# A helical minibinder against a Variovorax GAF domain

The surface this binder covers, on a GAF domain-containing protein from Variovorax, is built mainly from three helices of the target. Their hydrophobic side chains form a broad floor, with arginines around the rim. The binder has 72 residues and lays its helices 3 and 4 across this surface, with helix 2 at one edge.

Target sequence: MPAFDHVEWSERIAAVTAEAYGADGISYIERSIGGLLRIVREQIDLEVVFVGEFVEGRRVFRHVVAKDDDAIIEVGQSHELDKTVCQRIVDGRMPNVMESVARVRTQYGLPPVCEVLGAHIGVPVRFADGGLYGVLCGFSLEPRDHLCDRDVRRMEMAANAAARLIAQARGLDVDVPAEALN

Starting binder: MLFKNLKKYLKKNGVSDEDIKDIEKKIKKALEGNGDDVLPIVFAVLVELPGPDESAKIFTEFERELYKYLNQ

Folding the sequences together gives this model.
């Protein structure tokens, strides 16, 4: 059987398009990243998906998509980088997928505020030259056991696209093989 | 060029000619605007297919061609 269902595909595209209708003043970059994150959130079935930038020792939430209007986190909020799950994923201390952060918080030296975190999945957001921008992560407040390597790969696809969009917004070279642009 | 590799990949994975035409129509419509929805549309399609490594390669190639298309 083909893996593609016309009805399901059309519904997902309609959801992305409907968001674009309500997005007055939102830049191409924000709308594109927002659309990618909505698809990721639906695919991994978690409450929140976000892109965070690592800036001057902090993780700053730059793009957030939530299942409900209560995202728990807000764009512009930041936390000390060395106290985040995000840094531990990027530096290899924690795996990409955790069924429950709360369950393992103490063994990874995470602060008490992380006790609210259930499932967590994350991948780095890297520019084409390998420079680290930050992270693309998803989380829920409840444990989840359905996340797998395929979900990590889907998030990596979105993270690579987000990095290129961010580089474009900054006027940077969006592609390490520059000949592909010229 | 922009649609050629994507179309070939979709056919390889059993997507009907009718659905491929519909996908291309939606992408072309998005391109008539400012292109905001193009990457999300292609991503939404590719995440439904088996073979995440090949889908990621196709997505990256499409991103590069789209960038060239939007900046000409």

Helix 3 of the binder runs over the target's V16, L36, I39 and V40, and helix 4 over its M157 and A161. Acidic binder residues pair with the target's R12, R31, R153 and R164. All structures and changes in binding described here are predictions, not measurements. Each replacement is made in the binder and judged against the best design so far.

## Round 1: L70->V

The binder's L70, near the end of helix 4, only grazes the target's Y28. L70->V is predicted to make little difference to binding. Valine finds no lasting contact, the pose shifts, and the binder's P40 leaves the target's V16. The leucine probably contributes little to the interface. The starting design stays.

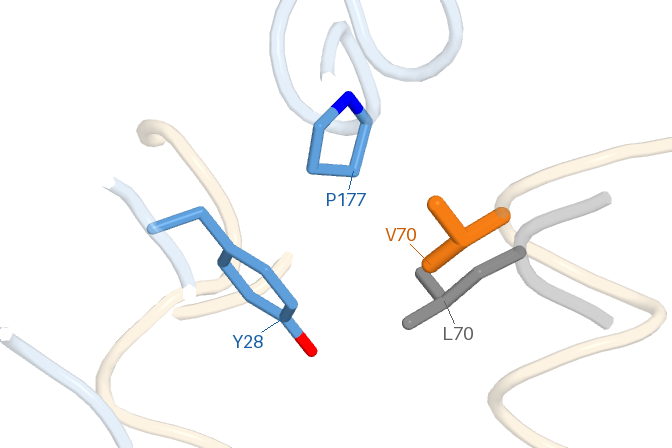
L70->V near the target's Y28 and P177, with the old side chain in gray, the new one in orange and target residues in blue. Here and below, any dashes link polar atoms that lie close in one sampled model; a bond that most other predictions lack is treated as absent in the text.

## Round 2: E48->Y

On helix 3, the binder's E48 forms a salt bridge with the target's R12 and a hydrogen bond with its Q43. E48->Y is likely a setback for predicted binding. Tyrosine hydrogen-bonds to both partners and packs against them and the target's F4, but it has no charge. The added packing apparently does not repay the lost ion pair, so glutamate stays.

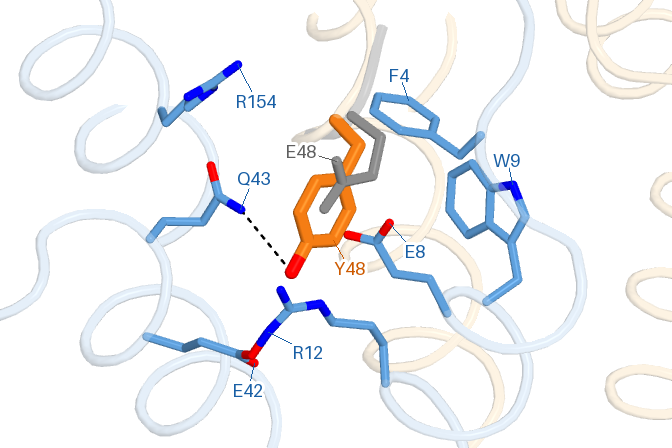
E48->Y among the target's F4, R12 and Q43.

## Round 3: F43->L

The binder's F43, in the middle of helix 3, sits among the target's L36, I39, V40, M157 and A158. With F43->L, the predicted hold on the target is far looser. The variant cannot be placed on the target with confidence. Leucine is hydrophobic too, but smaller and not flat, so it presumably fails to fill the pocket between these two target helices. Phenylalanine stays.

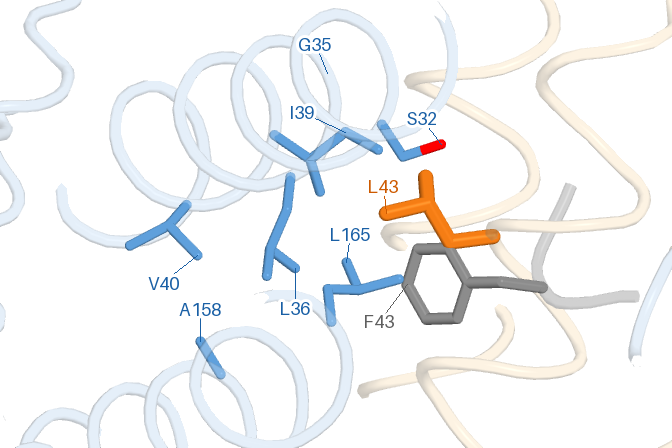
F43->L beside the target's L36, I39, V40 and A158.

## Round 4: P50->H

The binder's P50, in the loop between helices 3 and 4, brushes the target's A3 and R150. P50->H is predicted to impair binding severely. No reliable pose emerges, and such light contacts hardly explain the loss. Proline restricts the backbone, so it may shape the turn that positions both helices. It is retained.

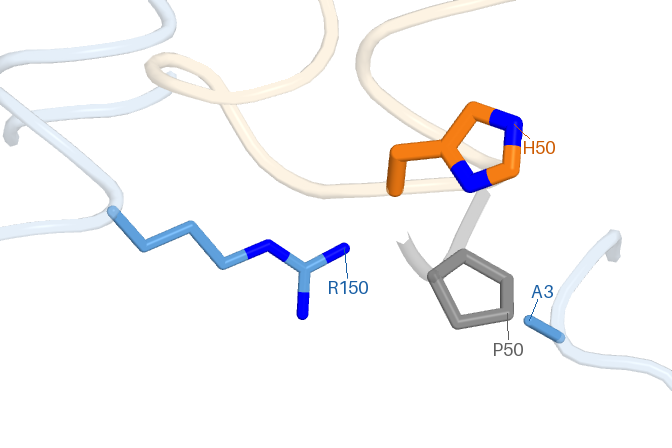
P50->H near the target's A3 and R150, with the variant laid onto the earlier design's pose.

## Round 5: G35->P

The binder's G35, at the start of helix 3, lies just within reach of the target's Y28. G35->P is likely an improvement in predicted binding. Proline touches Y28 just as lightly, while the binder's distant E48 picks up packing against the target's F4. I suspect a backbone effect: proline suits the first turn of a helix and could steady it where glycine leaves it flexible. This becomes the best design so far.

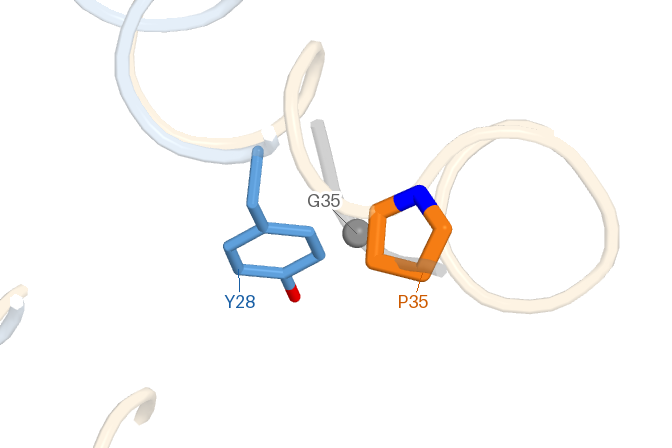
G35->P next to the target's Y28.

## Round 6: P35->D

The binder's new P35 has only that glancing contact with the target's Y28. After P35->D, the modelled grip is much looser. Aspartate grazes Y28 too, but the salt bridge to the target's R31 passes from the binder's D37 to D36, and its P40 loses the target's S32. Giving up proline's rigidity and adding a negative charge beside these aspartates may both unsettle the helix start. Proline stays.

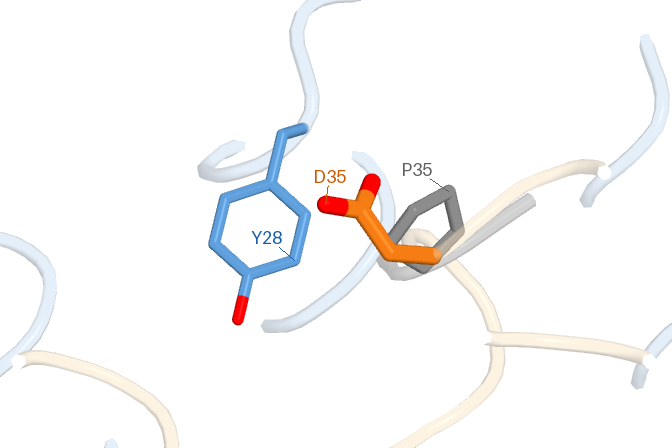
P35->D next to the target's Y28.

## Round 7: P40->T

The binder's P40, in helix 3, nestles against the target's V16, S32 and G35. P40->T is expected to impair binding. Threonine keeps V16 and G35 but loses S32. A glycine in a target helix leaves a shallow hollow, which a compact, nonpolar ring probably fits better than a branched side chain with a hydroxyl. The replacement is dropped.

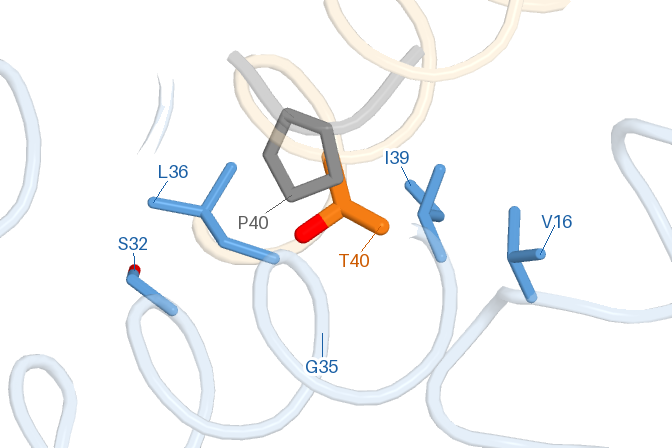
P40->T facing the target's V16, S32 and G35.

## Round 8: E48->Y

This replacement is now made in the design carrying P35, where the binder's E48 pairs with the target's R12 and rests against its F4. E48->Y is likely a large setback for computed binding. Tyrosine packs against the target's F4, W9 and R12 and hydrogen-bonds to R12, while the target's R31 again switches from the binder's D37 to D36. Both backgrounds suggest that the charge facing R12 is worth more than aromatic surface. E48 stays.

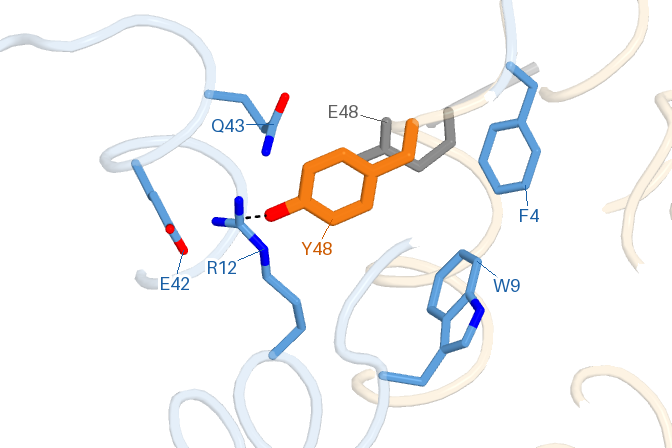
E48->Y among the target's F4, W9 and R12.

## Round 9: L46->A

The binder's L46, on helix 3, leans on the target's M157. With L46->A, the predicted hold is far looser. Alanine scarcely reaches M157, and the binder's L39 comes away from the target's L165. Shortening the side chain probably leaves a gap beside the methionine and may weaken the binder's own packing. Leucine is kept.

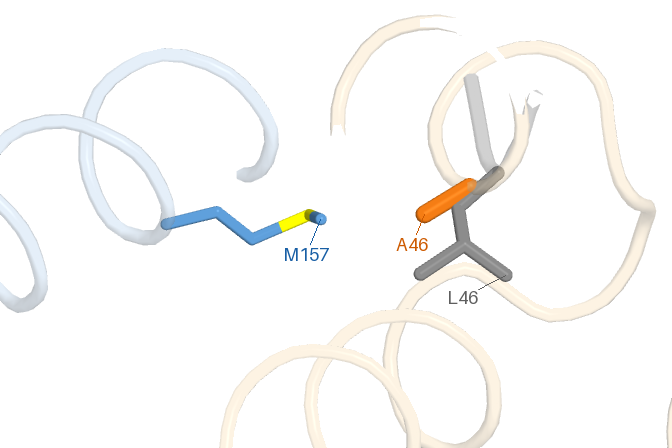
L46->A beside the target's M157, with the old binder laid onto the new pose.

## Round 10: D22->G

The binder's D22, in helix 2, makes only marginal contact with the target's W9. D22->G is predicted to weaken binding. Glycine has no steady contact, and the binder's K26, P40 and E48 lose their packing on the target's I13, V16 and F4, respectively. Glycine favors helices poorly, so a less stable helix 2 could account for these scattered losses. D22 stays.

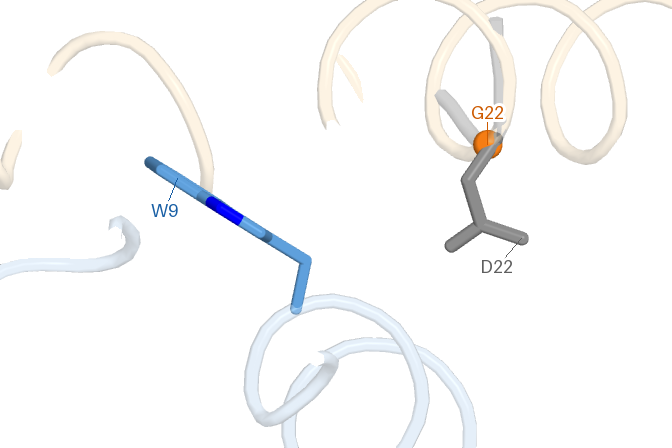
D22->G near the target's W9.

## Round 11: D53->E

Early in helix 4, the binder's D53 forms a salt bridge with the target's R153. D53->E is likely a major setback for modelled binding. The bridge survives, and the binder's D36 and D37 even gain contacts, but further along helix 4 its E63 loses packing on the target's A161, and its Y67 on Q168. The extra methylene may displace the helix in keeping the ion pair. Aspartate is retained.

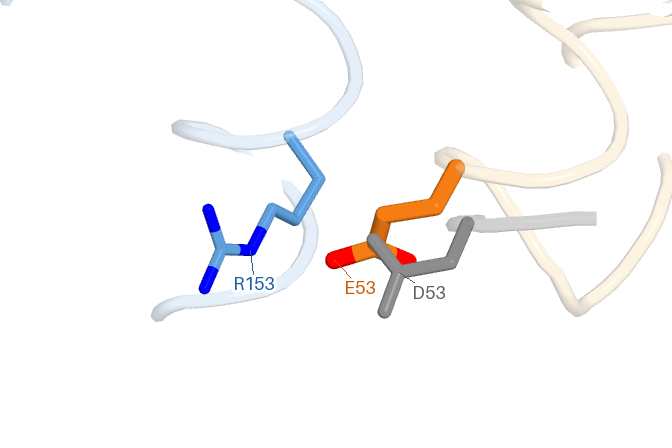
D53->E opposite the target's R153.

## Round 12: A56->L

The binder's A56, on helix 4, sits against the target's M157. After A56->L, the computed hold is much looser. Leucine reaches the target's R153 and E156 as well as M157, but the pose shifts: the binder's D36 and D37 lose the target's R31, and its L39 loses L165. The larger side chain seems to act as a wedge, gaining local contact at the expense of helix 3. Alanine stays.

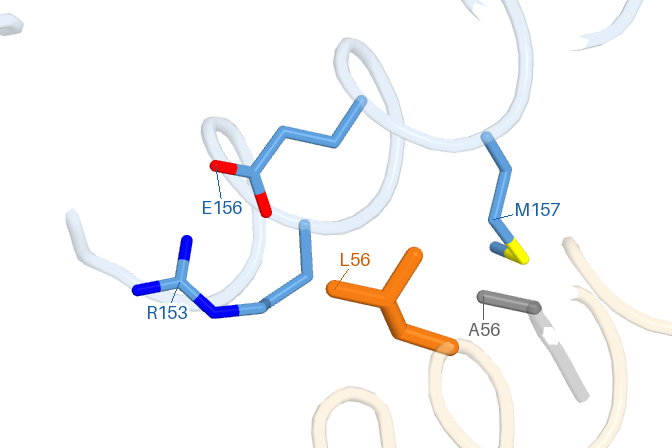
A56->L against the target's R153, E156 and M157.

## Round 13: E63->Q

The binder's E63, on helix 4, packs against the target's A161 and forms a salt bridge with its R164. E63->Q is predicted to improve binding greatly. Glutamine gives up the ion pair but packs against both residues and hydrogen-bonds to the backbone of A161. The binder's V47 and F59 also gain the target's I39 and L36, though its E48 leaves F4.

An amide can donate a hydrogen bond to a backbone carbonyl, which a carboxylate cannot, and it costs less to bury. That probably lets helix 4 seat more snugly. This is now the best design so far.

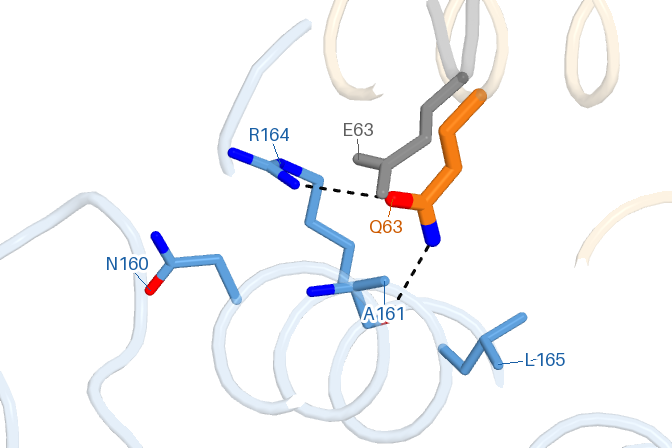
E63->Q beside the target's A161 and R164.

## Round 14: Y67->N

The binder's Y67, late in helix 4, lies against the target's Q168. Y67->N is likely a wash for predicted binding. Asparagine hydrogen-bonds to Q168, and the binder's L49 gains a backbone hydrogen bond with the target's R150. At this edge, polar contact seems to serve about as well as ring packing. With no clear gain, tyrosine stays.

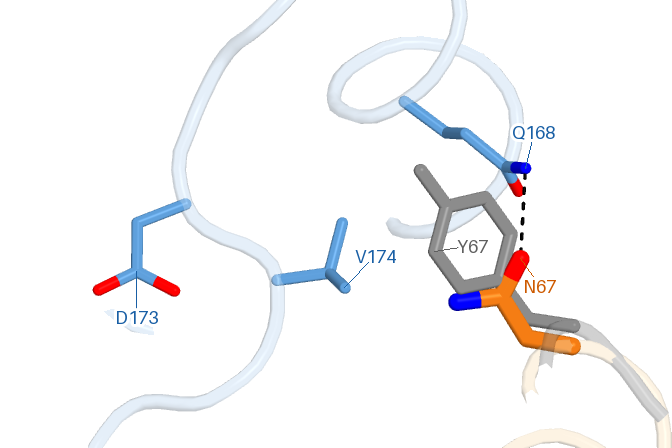
Y67->N near the target's Q168, D173 and V174.

## Round 15: D53->Q

The binder's D53 still pairs with the target's R153. With D53->Q, the predicted hold is far looser. The binder takes a different pose, in which glutamine only brushes the target's N160. Glutamate kept the charge and also fared badly, so aspartate's short reach probably matters, with the lost charge a likely further cost here. D53 is kept.

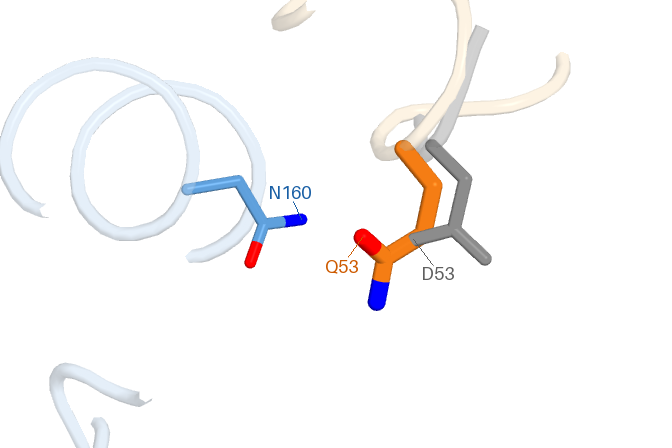
D53->Q near the target's N160, with the old binder laid onto the new pose.

## Round 16: Q63->I

The binder's Q63 packs against the target's A161 and R164 and bonds to the A161 backbone. Q63->I is expected to impair binding badly. The pose shifts, isoleucine lands on the target's Y28, and the binder's D36 loses the target's Y28, R31 and S32. Isoleucine is uncharged like glutamine, but branched and unable to make that hydrogen bond, so removing charge is apparently not enough. Glutamine stays.

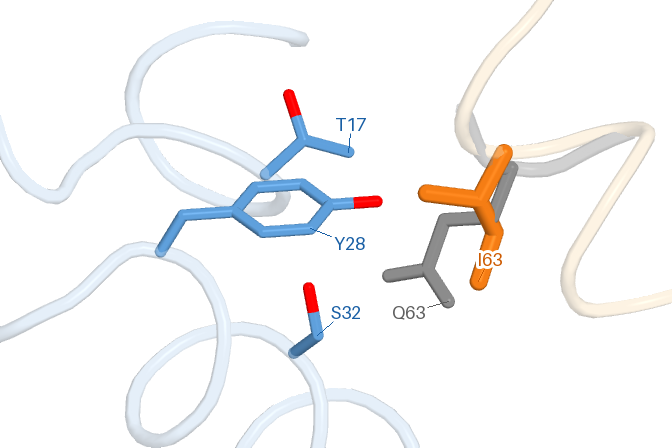
Q63->I with the target's T17, Y28 and S32, the old binder being laid onto the new pose.

## Round 17: I41->E

The binder's I41, on helix 3, covers the target's I13 and V16. I41->E is likely a setback for modelled binding. The binder adopts another pose, and glutamate finds no stable partner. Burying a carboxylate against aliphatic side chains is costly, which probably drives it off this patch. Isoleucine stays.

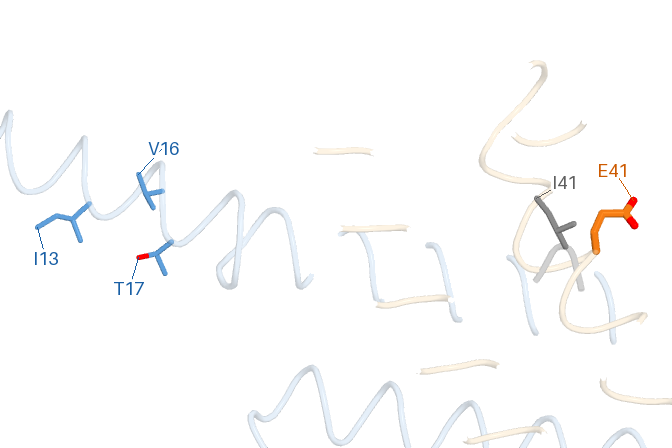
I41->E near the target's I13, V16 and T17.

## The resulting design

The best design overall carries G35->P/E63->Q. It is predicted to bind far better than the start, with a confidently modelled interface.

Final binder: MLFKNLKKYLKKNGVSDEDIKDIEKKIKKALEGNPDDVLPIVFAVLVELPGPDESAKIFTEFQRELYKYLNQ

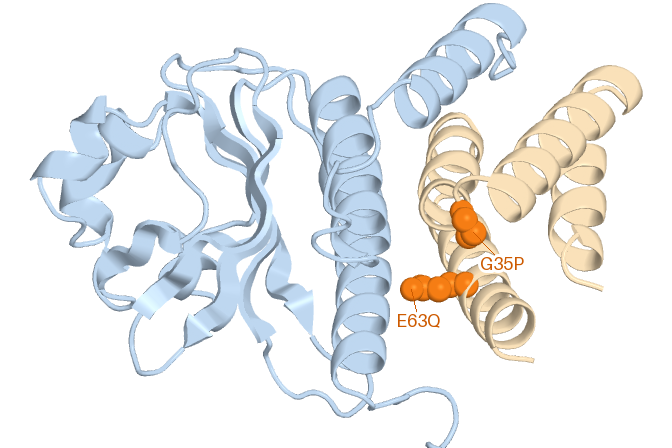
The whole final complex, with the target in pale blue, the binder in pale orange and the side chains changed by G35->P/E63->Q as orange spheres.

## What this target wants from a binder

The predictions favor a closely fitted hydrophobic center. The binder's F43 fills the pocket formed by the target's L36, I39, V40, M157 and A158, while its P40 and I41 cover the target's V16 and neighboring residues. Against the target's M157, size matters in both directions: leucine is preferred at binder position 46 and alanine at 56.

At the rim, the predictions favor choosing polar groups site by site. The target's R12 prefers the binder's E48 to tyrosine, and its R153 prefers the short D53 to either longer residue tried. Beside the target's A161 and R164, a glutamine at binder position 63 that bonds to the backbone does better than either a salt bridge or a branched hydrophobe.

The binder's prolines at 35 and 50 are favored despite little contact, probably for the backbone shape they impose, while positions 67 and 70 tolerate the replacements tried. The predictions argue against glycine within helix 2, charge on the hydrophobic floor, shrinking the central side chains, and extra bulk that gains local contacts while displacing the rest of the binder.